# Changing a minibinder for a DHHA1 domain-containing protein

The target is a DHHA1 domain-containing protein from Bacillales, possibly just one domain of it: TLGNVLVVYGEGWNTGILGIVASKLVGTYSRPAIVLGIDPVTGIAKGSGRSVDAFHLYQALDKHRDLMTAFGGHPMAAGLTLPAENLTELEAKLQEEASFLSKEDFRPALKREEKINIAD

The starting design is a helical minibinder of 89 residues: SRERIEEAYRFLQKLFNRYKDNEELKEFALLQLAIFAIEFRVYKSEEELFETVSSRFKKLSKDNPEYRELFDEFKKFVNKDLKLKFSLQ

Modelled complex:
């Protein structure tokens, strides 16, 4: 099943476009998305994350700073660098951070609920 | 069948690398590779996965003929080399 946070990576992915790709994944799946490229020589993953209003991506990453060599950004958009061997653990930790969220929390229309209230 | 999906993923990676200097195609190509990786993790059947990919490529290639060439190469690989059924609609 699809997780609450998308973490995808591949060897040699161009880091200059990963943020745009992450943003499009958020639009497609209505979930936070982290997209990383792995340098096969160094084993270092570098990437970008984008989020939804219901998930404070920067705060979630900050709790797990020990898995990364660097990260920074804004509540909804982050850049990060970490050893590729830590990717599996980082993904697991982020799923734990998002475990309290429901699919309704990820819907893009949550900010417009006052205009879309429909009684049964 | 998992081995064939992984071969398709690696071929898509190689194909997309050929377009790394084409700004319009590299972003599109990487997005499709990422979507393929996501859908592979959900563990859909081979047919469902490749139908999803085909539908997306057909939709995008309608207005963007440069993506059609990329899509045709991927389809040829999947149908011919992996012997999977991957229709272009």
């Amino acid at each position: 099943t699809l997780g609450n946070v998308l973490v995808v990576y591949g060897e040699g992915w161009n880091t200059g476009i990963l943020g745009i790709v992450a943003s499009k994944l958020v639009g497609t799946y209505s979930r936070p998305a982290i997209v990383l490229g792995i340098d096969p020589v160094t084993g270092i993953a570098k990437g970008s994350g984008r989020s939804v209003d219901a998930f404070h991506l920067y705060q979630a990453l900050d709790k797990h700073r020990d898995l990364m060599t660097a990260f920074g950004g804004h509540p909804m958009a982050a850049g990060l660098t970490l050893p590729a061997e830590n990717l599996t653990e980082l993904e697991a930790k982020l799923q734990e951070e998002a475990s309290f969220l429901s699919k309704e929390d990820f819907r893009p229309a949550l900010k417009r609920e006052e205009k879309i209230n429909i009684a049964d | 069948s998992r081995e064939r999906i992984e071969e398709a993923y690696r071929f898509l990676q190689k194909l997309f690398n050929r377009y790394k200097d084409n700004e319009e195609l590299k972003e599109f190509a990487l997005l499709q590779l990422a979507i393929f990786a996501i859908e592979f993790r959900v563990y859909k059947s081979e047919e469902e996965l490749f139908e999803t990919v085909s539908s997306r490529f057909k939709k995008l290639s309608k207005d963007n003929p440069e993506y059609r060439e990329l899509f045709d190469e991927f389809k040829k690989f999947v149908n011919k080399d992996l012997k999977l059924k991957f229709s272009l609609q």

The site on the target is largely hydrophobic. A helical face presents Ile17, Ile20, Val21, Lys24, Leu25, Thr28 and Tyr29, next to a strand carrying Leu6, Val7 and Val8. Loop residues Thr1, Leu2 and Trp13 and a helical Glu91 also contribute.

The binder meets this surface mainly with helix 2, laying Leu30, Leu31, Leu33, Ala34 and Ile38 against it, with polar contacts from Glu39 and Arg41. All structures and outcomes here are computed predictions, not measurements. Each round changes the working design, meaning the best binder so far, and is compared with it.

## Round 1: Leu33Met + Ile38Ser

In the model, Leu33Met + Ile38Ser makes the binder much less sticky toward the target. In helix 2, Leu33 rests on target Trp13, while Ile38 nestles among target Leu6, Val8, Leu25 and Tyr29. The variant cannot be placed reliably, so its contacts are unknown. A small, polar serine would plausibly leave that hydrophobic patch unfilled, though methionine may share the blame.

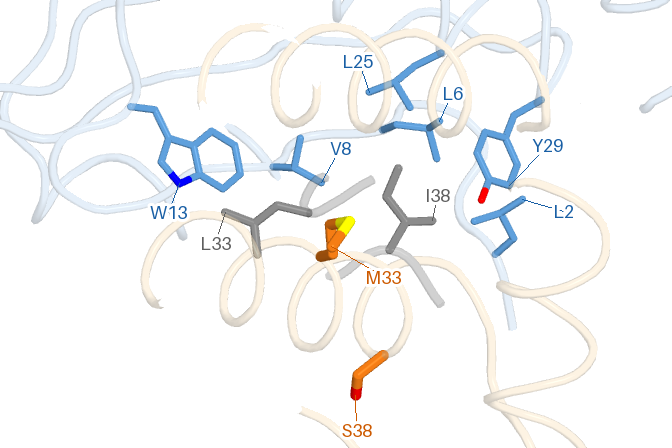
Ile38Ser and Leu33Met laid onto the earlier pose near target Leu6, Val8, Trp13, Leu25 and Tyr29, with old side chains gray, new ones orange and target residues blue. Dashes in these pictures mark polar contacts in a single prediction; the text follows the consensus of the predictions, so the two can differ.

## Round 2: Glu27Phe + Glu39Phe + Arg41Lys

With Glu27Phe + Glu39Phe + Arg41Lys, the binder is predicted to grip the target far worse, and no trustworthy pose emerges. Three helix 2 contacts are at stake. Glu27 lies against target Ile17 and Ile20, and Glu39 hydrogen-bonds to target Tyr29, which a phenylalanine side chain cannot do. Arg41 both hydrogen-bonds to the target's Val7 backbone and forms a salt bridge with its Glu91. Lysine keeps the charge but may struggle to serve both partners.

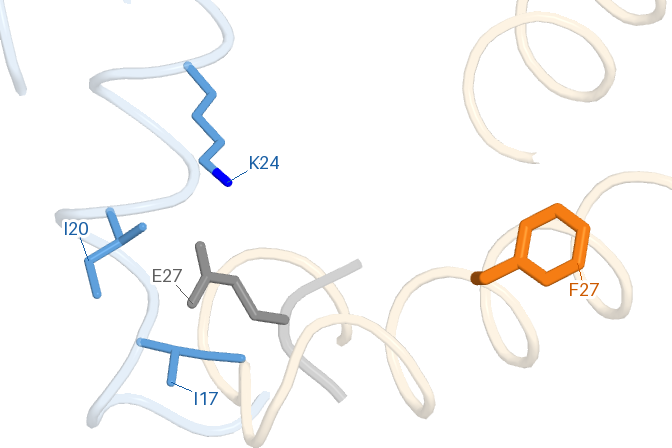
Glu27Phe laid onto the earlier pose beside target Ile17, Ile20 and Lys24.

## Round 3: Glu27His + Leu31Met

For the Glu27His + Leu31Met variant, we'd expect much weaker binding than the working design's. Both positions face the target's helical surface, with Leu31 against its Lys24 and Leu25. Methionine is still hydrophobic but more flexible, and histidine replaces an acid with a ring. With the placement uncertain, we cannot tell which matters.

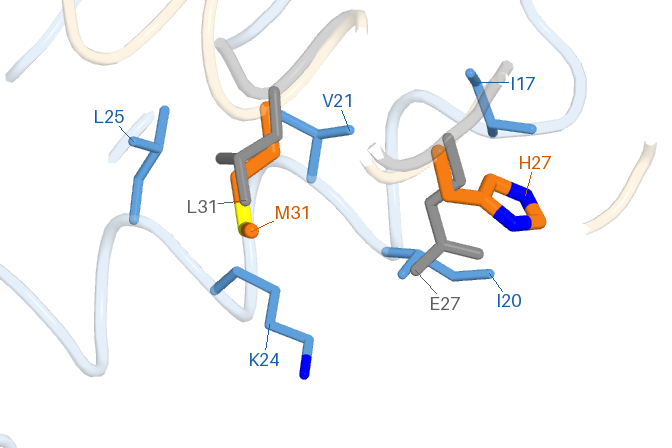
Leu31Met and Glu27His with target Ile17, Ile20, Val21, Lys24 and Leu25.

## Round 4: Leu33Tyr + Arg41Leu

Leu33Tyr + Arg41Leu greatly weakens predicted binding and leaves the pose unresolved. Leucine cannot make either of Arg41's polar links to target Val7 and Glu91, and tyrosine may be too bulky beside target Trp13. Either could account for the loss.

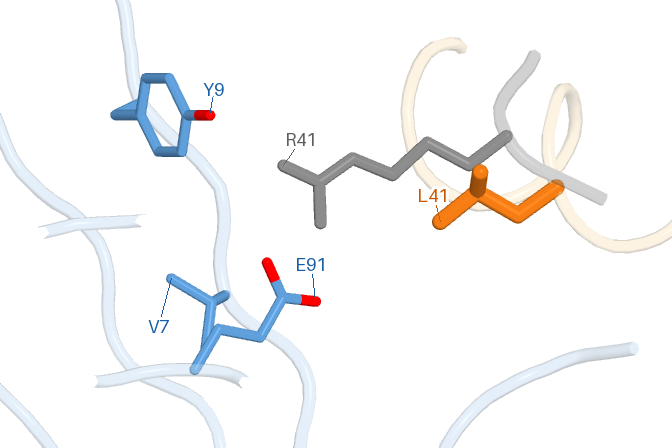
Arg41Leu with target Val7, Tyr9 and Glu91.

## Round 5: Glu27Tyr

Following Glu27Tyr, predicted affinity decreases, and this time a single change is responsible. Glu27's contacts with target Ile17 and Ile20 might seem to invite a ring, yet the variant has no dependable pose. Perhaps glutamate suits this spot because its carbon stem can touch the isoleucines while its charge complements nearby target Lys24.

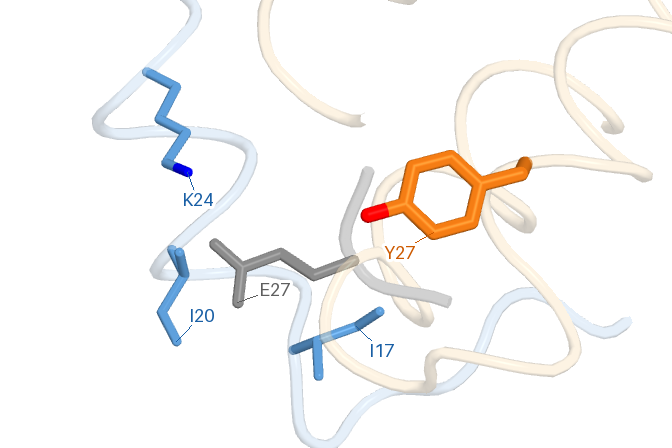
Glu27Tyr laid onto the earlier pose beside target Ile17, Ile20 and Lys24.

## Round 6: Ala37Ile + Val42Ala

Ala37Ile + Val42Ala renders the modelled binder stickier toward the target. In helix 2, Ala37 makes no consistent contact, whereas Ile37 reaches target Val8 and Trp13. Val42 touches target Thr1 and Leu2; the smaller Ala42 keeps Leu2 and forms a backbone-to-backbone hydrogen bond with Thr1. Filling a hydrophobic gap and easing the approach of the target's chain end could both help. Both changes enter the working design.

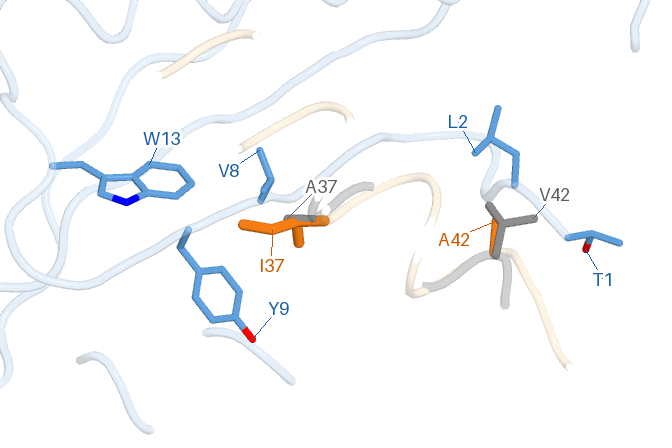
Val42Ala and Ala37Ile with target Thr1, Leu2, Val8, Tyr9 and Trp13.

## Round 7: Lys26Leu + Glu27Lys + Ala42Lys

With Lys26Leu + Glu27Lys + Ala42Lys, the computed grip on the target is worse. Leu26 keeps target Ile17 and adds Asn14, while Lys27 still touches target Ile17 and Ile20. Lys42 retains target Leu2 but loses the backbone bond to Thr1, and binder Ala34 moves from target Val8 to Leu25. The lost bond or the reversed charge near target Lys24 may outweigh the added contact.

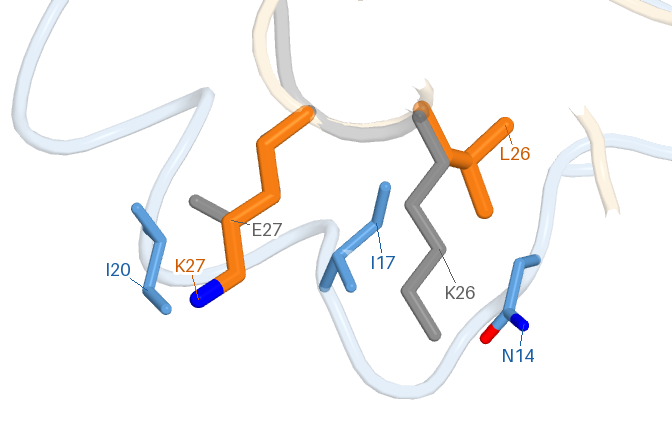
Glu27Lys and Lys26Leu with target Asn14, Ile17 and Ile20.

## Round 8: Glu39Lys

For Glu39Lys, we'd expect weaker binding than the working design's. Lysine still leans on target Tyr29, but the hydrogen bond disappears and the binder shifts. Glutamate can accept a hydrogen bond from a tyrosine hydroxyl and charged lysine cannot, which suggests that this position needs an acceptor.

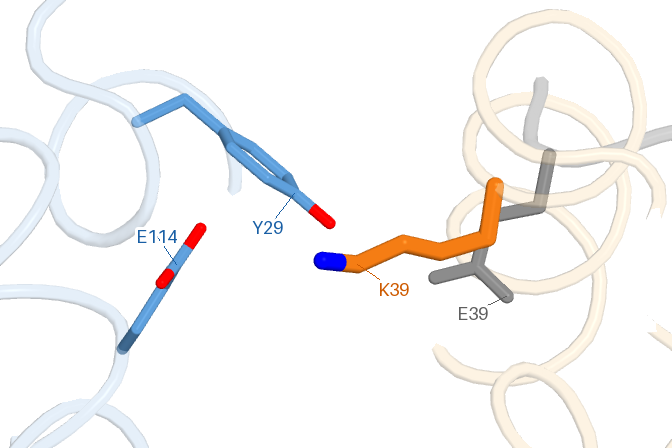
Glu39Lys with target Tyr29 and Glu114.

## Round 9: Tyr9Lys + Asn17Glu + Lys44Pro

Tyr9Lys + Asn17Glu + Lys44Pro greatly strengthens predicted binding. Binder positions 9 and 17 lie in helix 1, and 44 lies in the loop after helix 2; none holds a lasting target contact before or after. Instead, Arg56 in helix 3 now settles against target Thr28 and Tyr29. The effect seems indirect, perhaps because proline stiffens the loop or the new charges stabilize helix 1, but no change can be credited alone. All three are carried forward.

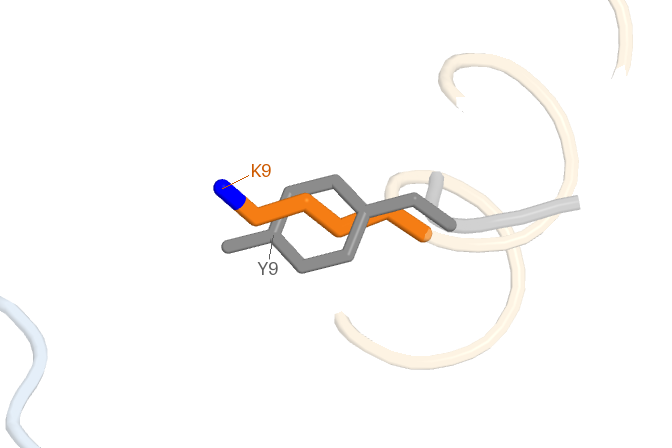
Tyr9Lys, with the old binder laid onto the new pose and no target residue close enough to draw.

## Round 10: Lys26Trp + Ser55Trp

Modelled affinity following Lys26Trp + Ser55Trp falls sharply. Like Lys26, Trp26 touches target Ile17, and it adds Asn14. Position 55, in helix 3, stays out of contact. The binder shifts, possibly to accommodate the large rings. As in round 7, reaching target Asn14 is not enough to improve the design.

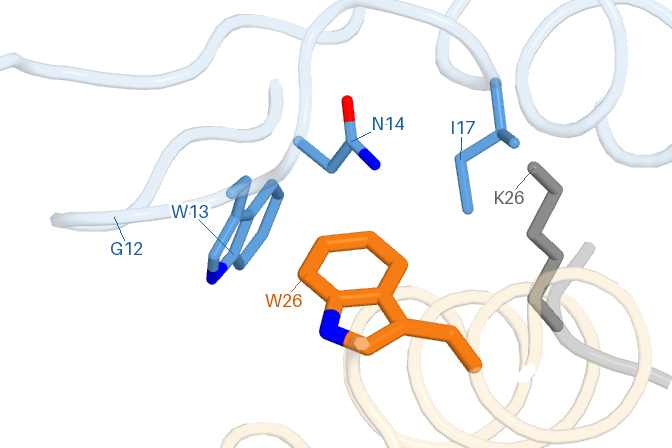
Lys26Trp with target Gly12, Trp13, Asn14 and Ile17.

## Round 11: Glu39Arg

In the prediction, Glu39Arg makes the binder far less sticky. Glu39 both hydrogen-bonds to and rests against target Tyr29, whereas arginine only grazes it. The pose moves, and binder Arg56 leaves target Thr28 and Tyr29. Like the phenylalanine and lysine tried here, arginine offers no side-chain acceptor, supporting the reading from round 8.

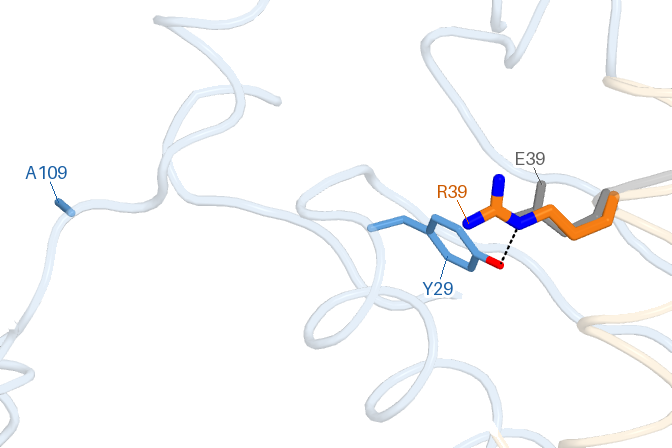
Glu39Arg with target Tyr29 and Ala109.

## Round 12: Leu70Val

With Leu70Val, the binder is expected to grip the target much worse. Neither residue at this helix 4 position makes a steady target contact, yet the pose shifts and binder Arg56 loses target Thr28 and Tyr29. Valine is shorter and less comfortable in a helix, so it may disturb the fold that supports the interface.

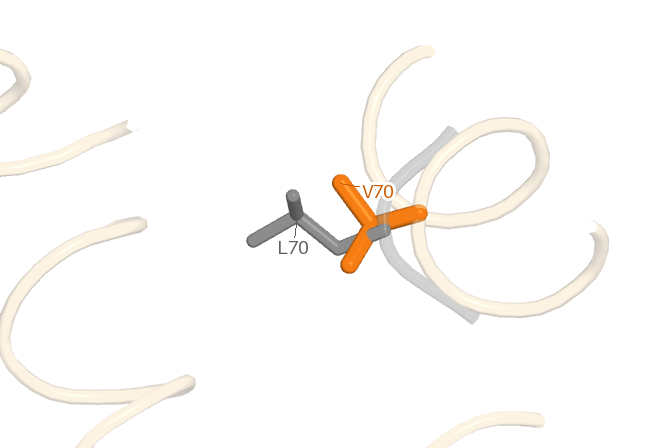
Leu70Val, with the old binder laid onto the new pose and no target residue close enough to draw.

## Round 13: Glu51Asp + Val78Tyr

For the Glu51Asp + Val78Tyr variant, we'd expect far weaker binding. These positions, in helices 3 and 4, have no stable target contact in either design, so the contacts don't explain the result. Aspartate's poor helix propensity or tyrosine's bulk could strain the fold.

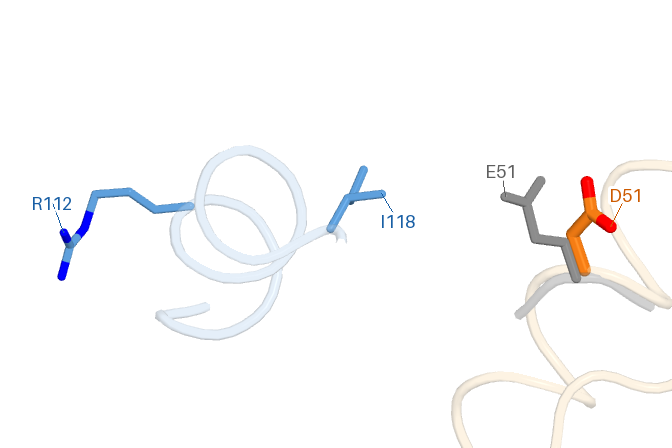
Glu51Asp with target Arg112 and Ile118.

## Round 14: Leu30Thr + Leu33Phe + Tyr67Phe

Leu30Thr + Leu33Phe + Tyr67Phe markedly weakens computed binding. Leu30 spans target Trp13, Ile17 and Val21, but the smaller threonine lets go of Ile17. Phe33 stays on target Trp13, and Phe67 in helix 4 loses tyrosine's faint touch on target Lys24.

Elsewhere, binder Phe16 and Ala34 gain target Gly12 and Trp13, respectively. Binder Glu27 trades target Ile17 for a salt bridge with Lys24, and binder Arg56 disengages. The gains apparently cannot replace the lost packing.

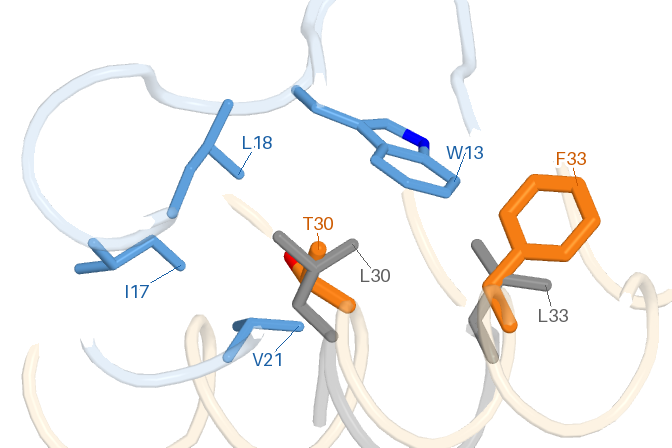
Leu30Thr and Leu33Phe with target Trp13, Ile17, Leu18 and Val21.

## Round 15: Glu27Met + Glu51Phe + Phe86Pro

After Glu27Met + Glu51Phe + Phe86Pro, predicted affinity drops steeply. The pose shifts, with Met27 keeping target Ile20 but exchanging Ile17 for Val21 and Lys24. Phe51 picks up target Glu113. Position 86 stays clear of the target, though proline could disrupt the end of helix 4. Any of the three may contribute.

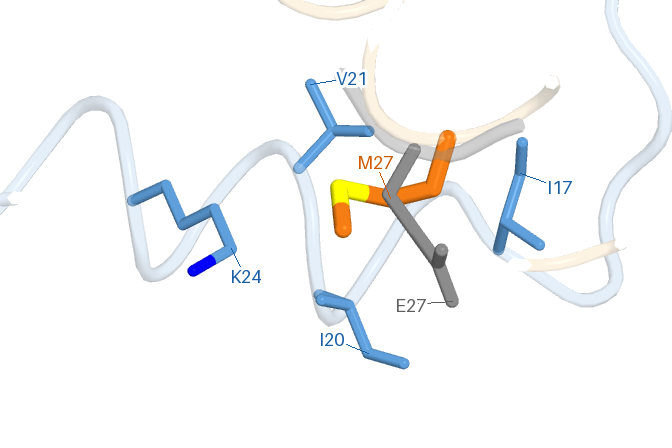
Glu27Met with target Ile17, Ile20, Val21 and Lys24.

## Round 16: Leu31Phe + Ile38Gln

Leu31Phe + Ile38Gln leaves the modelled binder much less sticky. Phe31 preserves leucine's contacts with target Lys24 and Leu25. Gln38 keeps target Leu6 and Val8 but loses Leu25 and Tyr29, while binder Ala34 slides from target Val8 to Leu25. Together with serine in round 1, this suggests that position 38 needs a hydrophobic side chain bridging strand and helix, although neither change is tested alone.

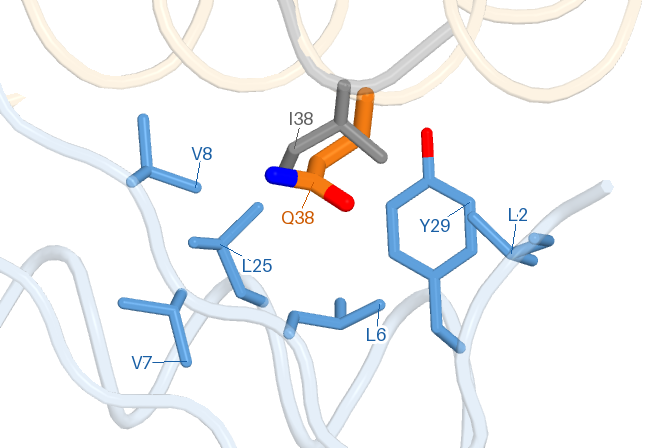
Ile38Gln with target Leu2, Leu6, Val7, Val8, Leu25 and Tyr29.

## Round 17: Leu31Arg + Glu51Asp + Asn79Thr

With Leu31Arg + Glu51Asp + Asn79Thr, the predicted grip is far worse. Arg31 loses target Leu25 and brings a positive charge close to target Lys24, a likely source of repulsion. Positions 51 and 79 (helix 4) remain out of contact. Binder Gln13 gains a hydrogen bond to target Trp13, but as in round 14, binder Glu27 leaves target Ile17 to pair with Lys24, and binder Arg56 comes away.

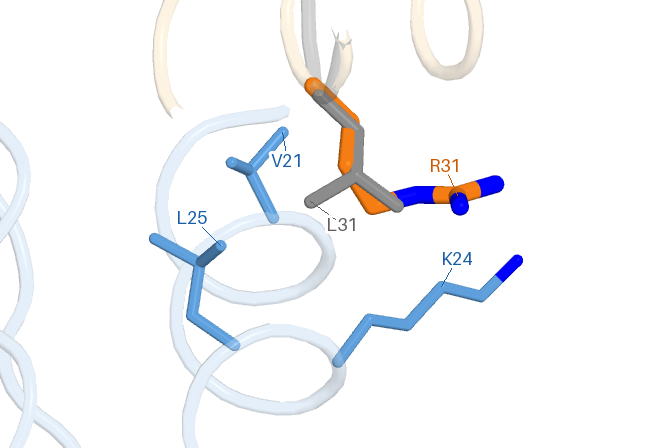
Leu31Arg with target Val21, Lys24 and Leu25.

## Round 18: Glu51Lys

For Glu51Lys, we'd expect stronger binding than the working design's. Neither side chain holds a steady target contact, so the contacts offer no explanation. Longer-range electrostatics or a steadier helix 3 are possibilities. The change is kept.

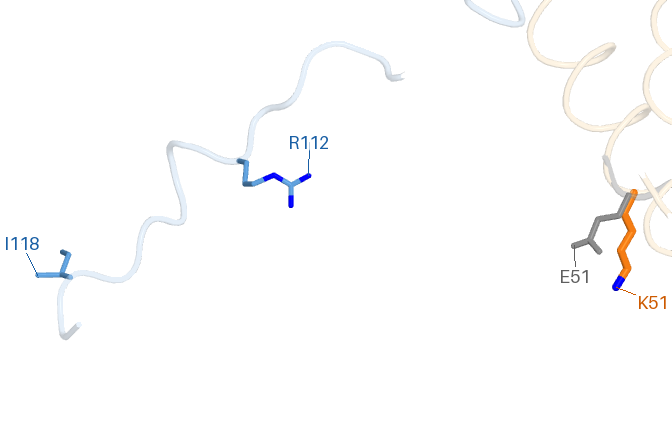
Glu51Lys with target Arg112 and Ile118.

## The final design

The best design overall carries Tyr9Lys + Asn17Glu + Ala37Ile + Val42Ala + Lys44Pro + Glu51Lys. Its interface is modelled with confidence, and it is predicted to bind much better than the starting design.

Its sequence is: SRERIEEAKRFLQKLFERYKDNEELKEFALLQLAIFIIEFRAYPSEEELFKTVSSRFKKLSKDNPEYRELFDEFKKFVNKDLKLKFSLQ

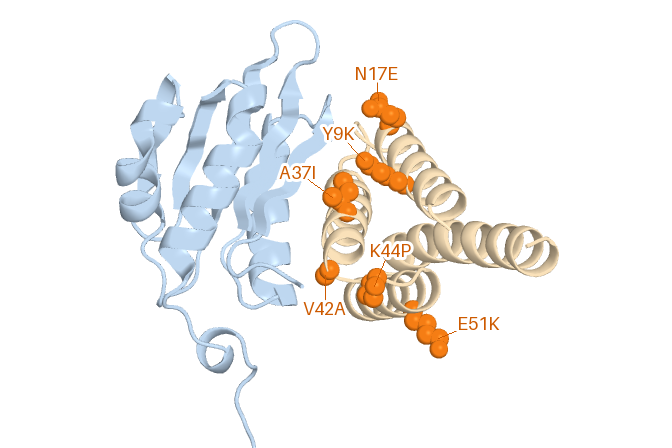
The whole final complex, with the target pale blue, the binder pale orange and side chains that differ from the start as orange spheres.

## What this target wants from a binder

The predictions favor a continuous hydrophobic stripe along binder helix 2. Leu30, Leu33 and Ile37 gather around target Trp13, with help from Phe16 in helix 1. Leu31 covers target Lys24 and Leu25, Ala34 fits against target Val8, and Ile38 bridges the target's strand and helix. A small Ala42 suffices beside target Leu2.

Around that stripe, they favor keeping Lys26 and Glu27 over target Ile17, an acceptor such as Glu39 for target Tyr29, and Arg41 for the target's Val7 backbone and Glu91. Binder Arg56 extends the interface to target Thr28 and Tyr29. Away from direct contact, they favor Leu70, Lys51 and the combination of Lys9, Glu17 and Pro44.

The clearest things to avoid are a positive charge at binder position 39, tyrosine at 27 and valine at 70. Evidence from combined changes also argues against polar residues at 30 or 38, a positive charge facing target Lys24, and bulky rings added merely to gain contacts.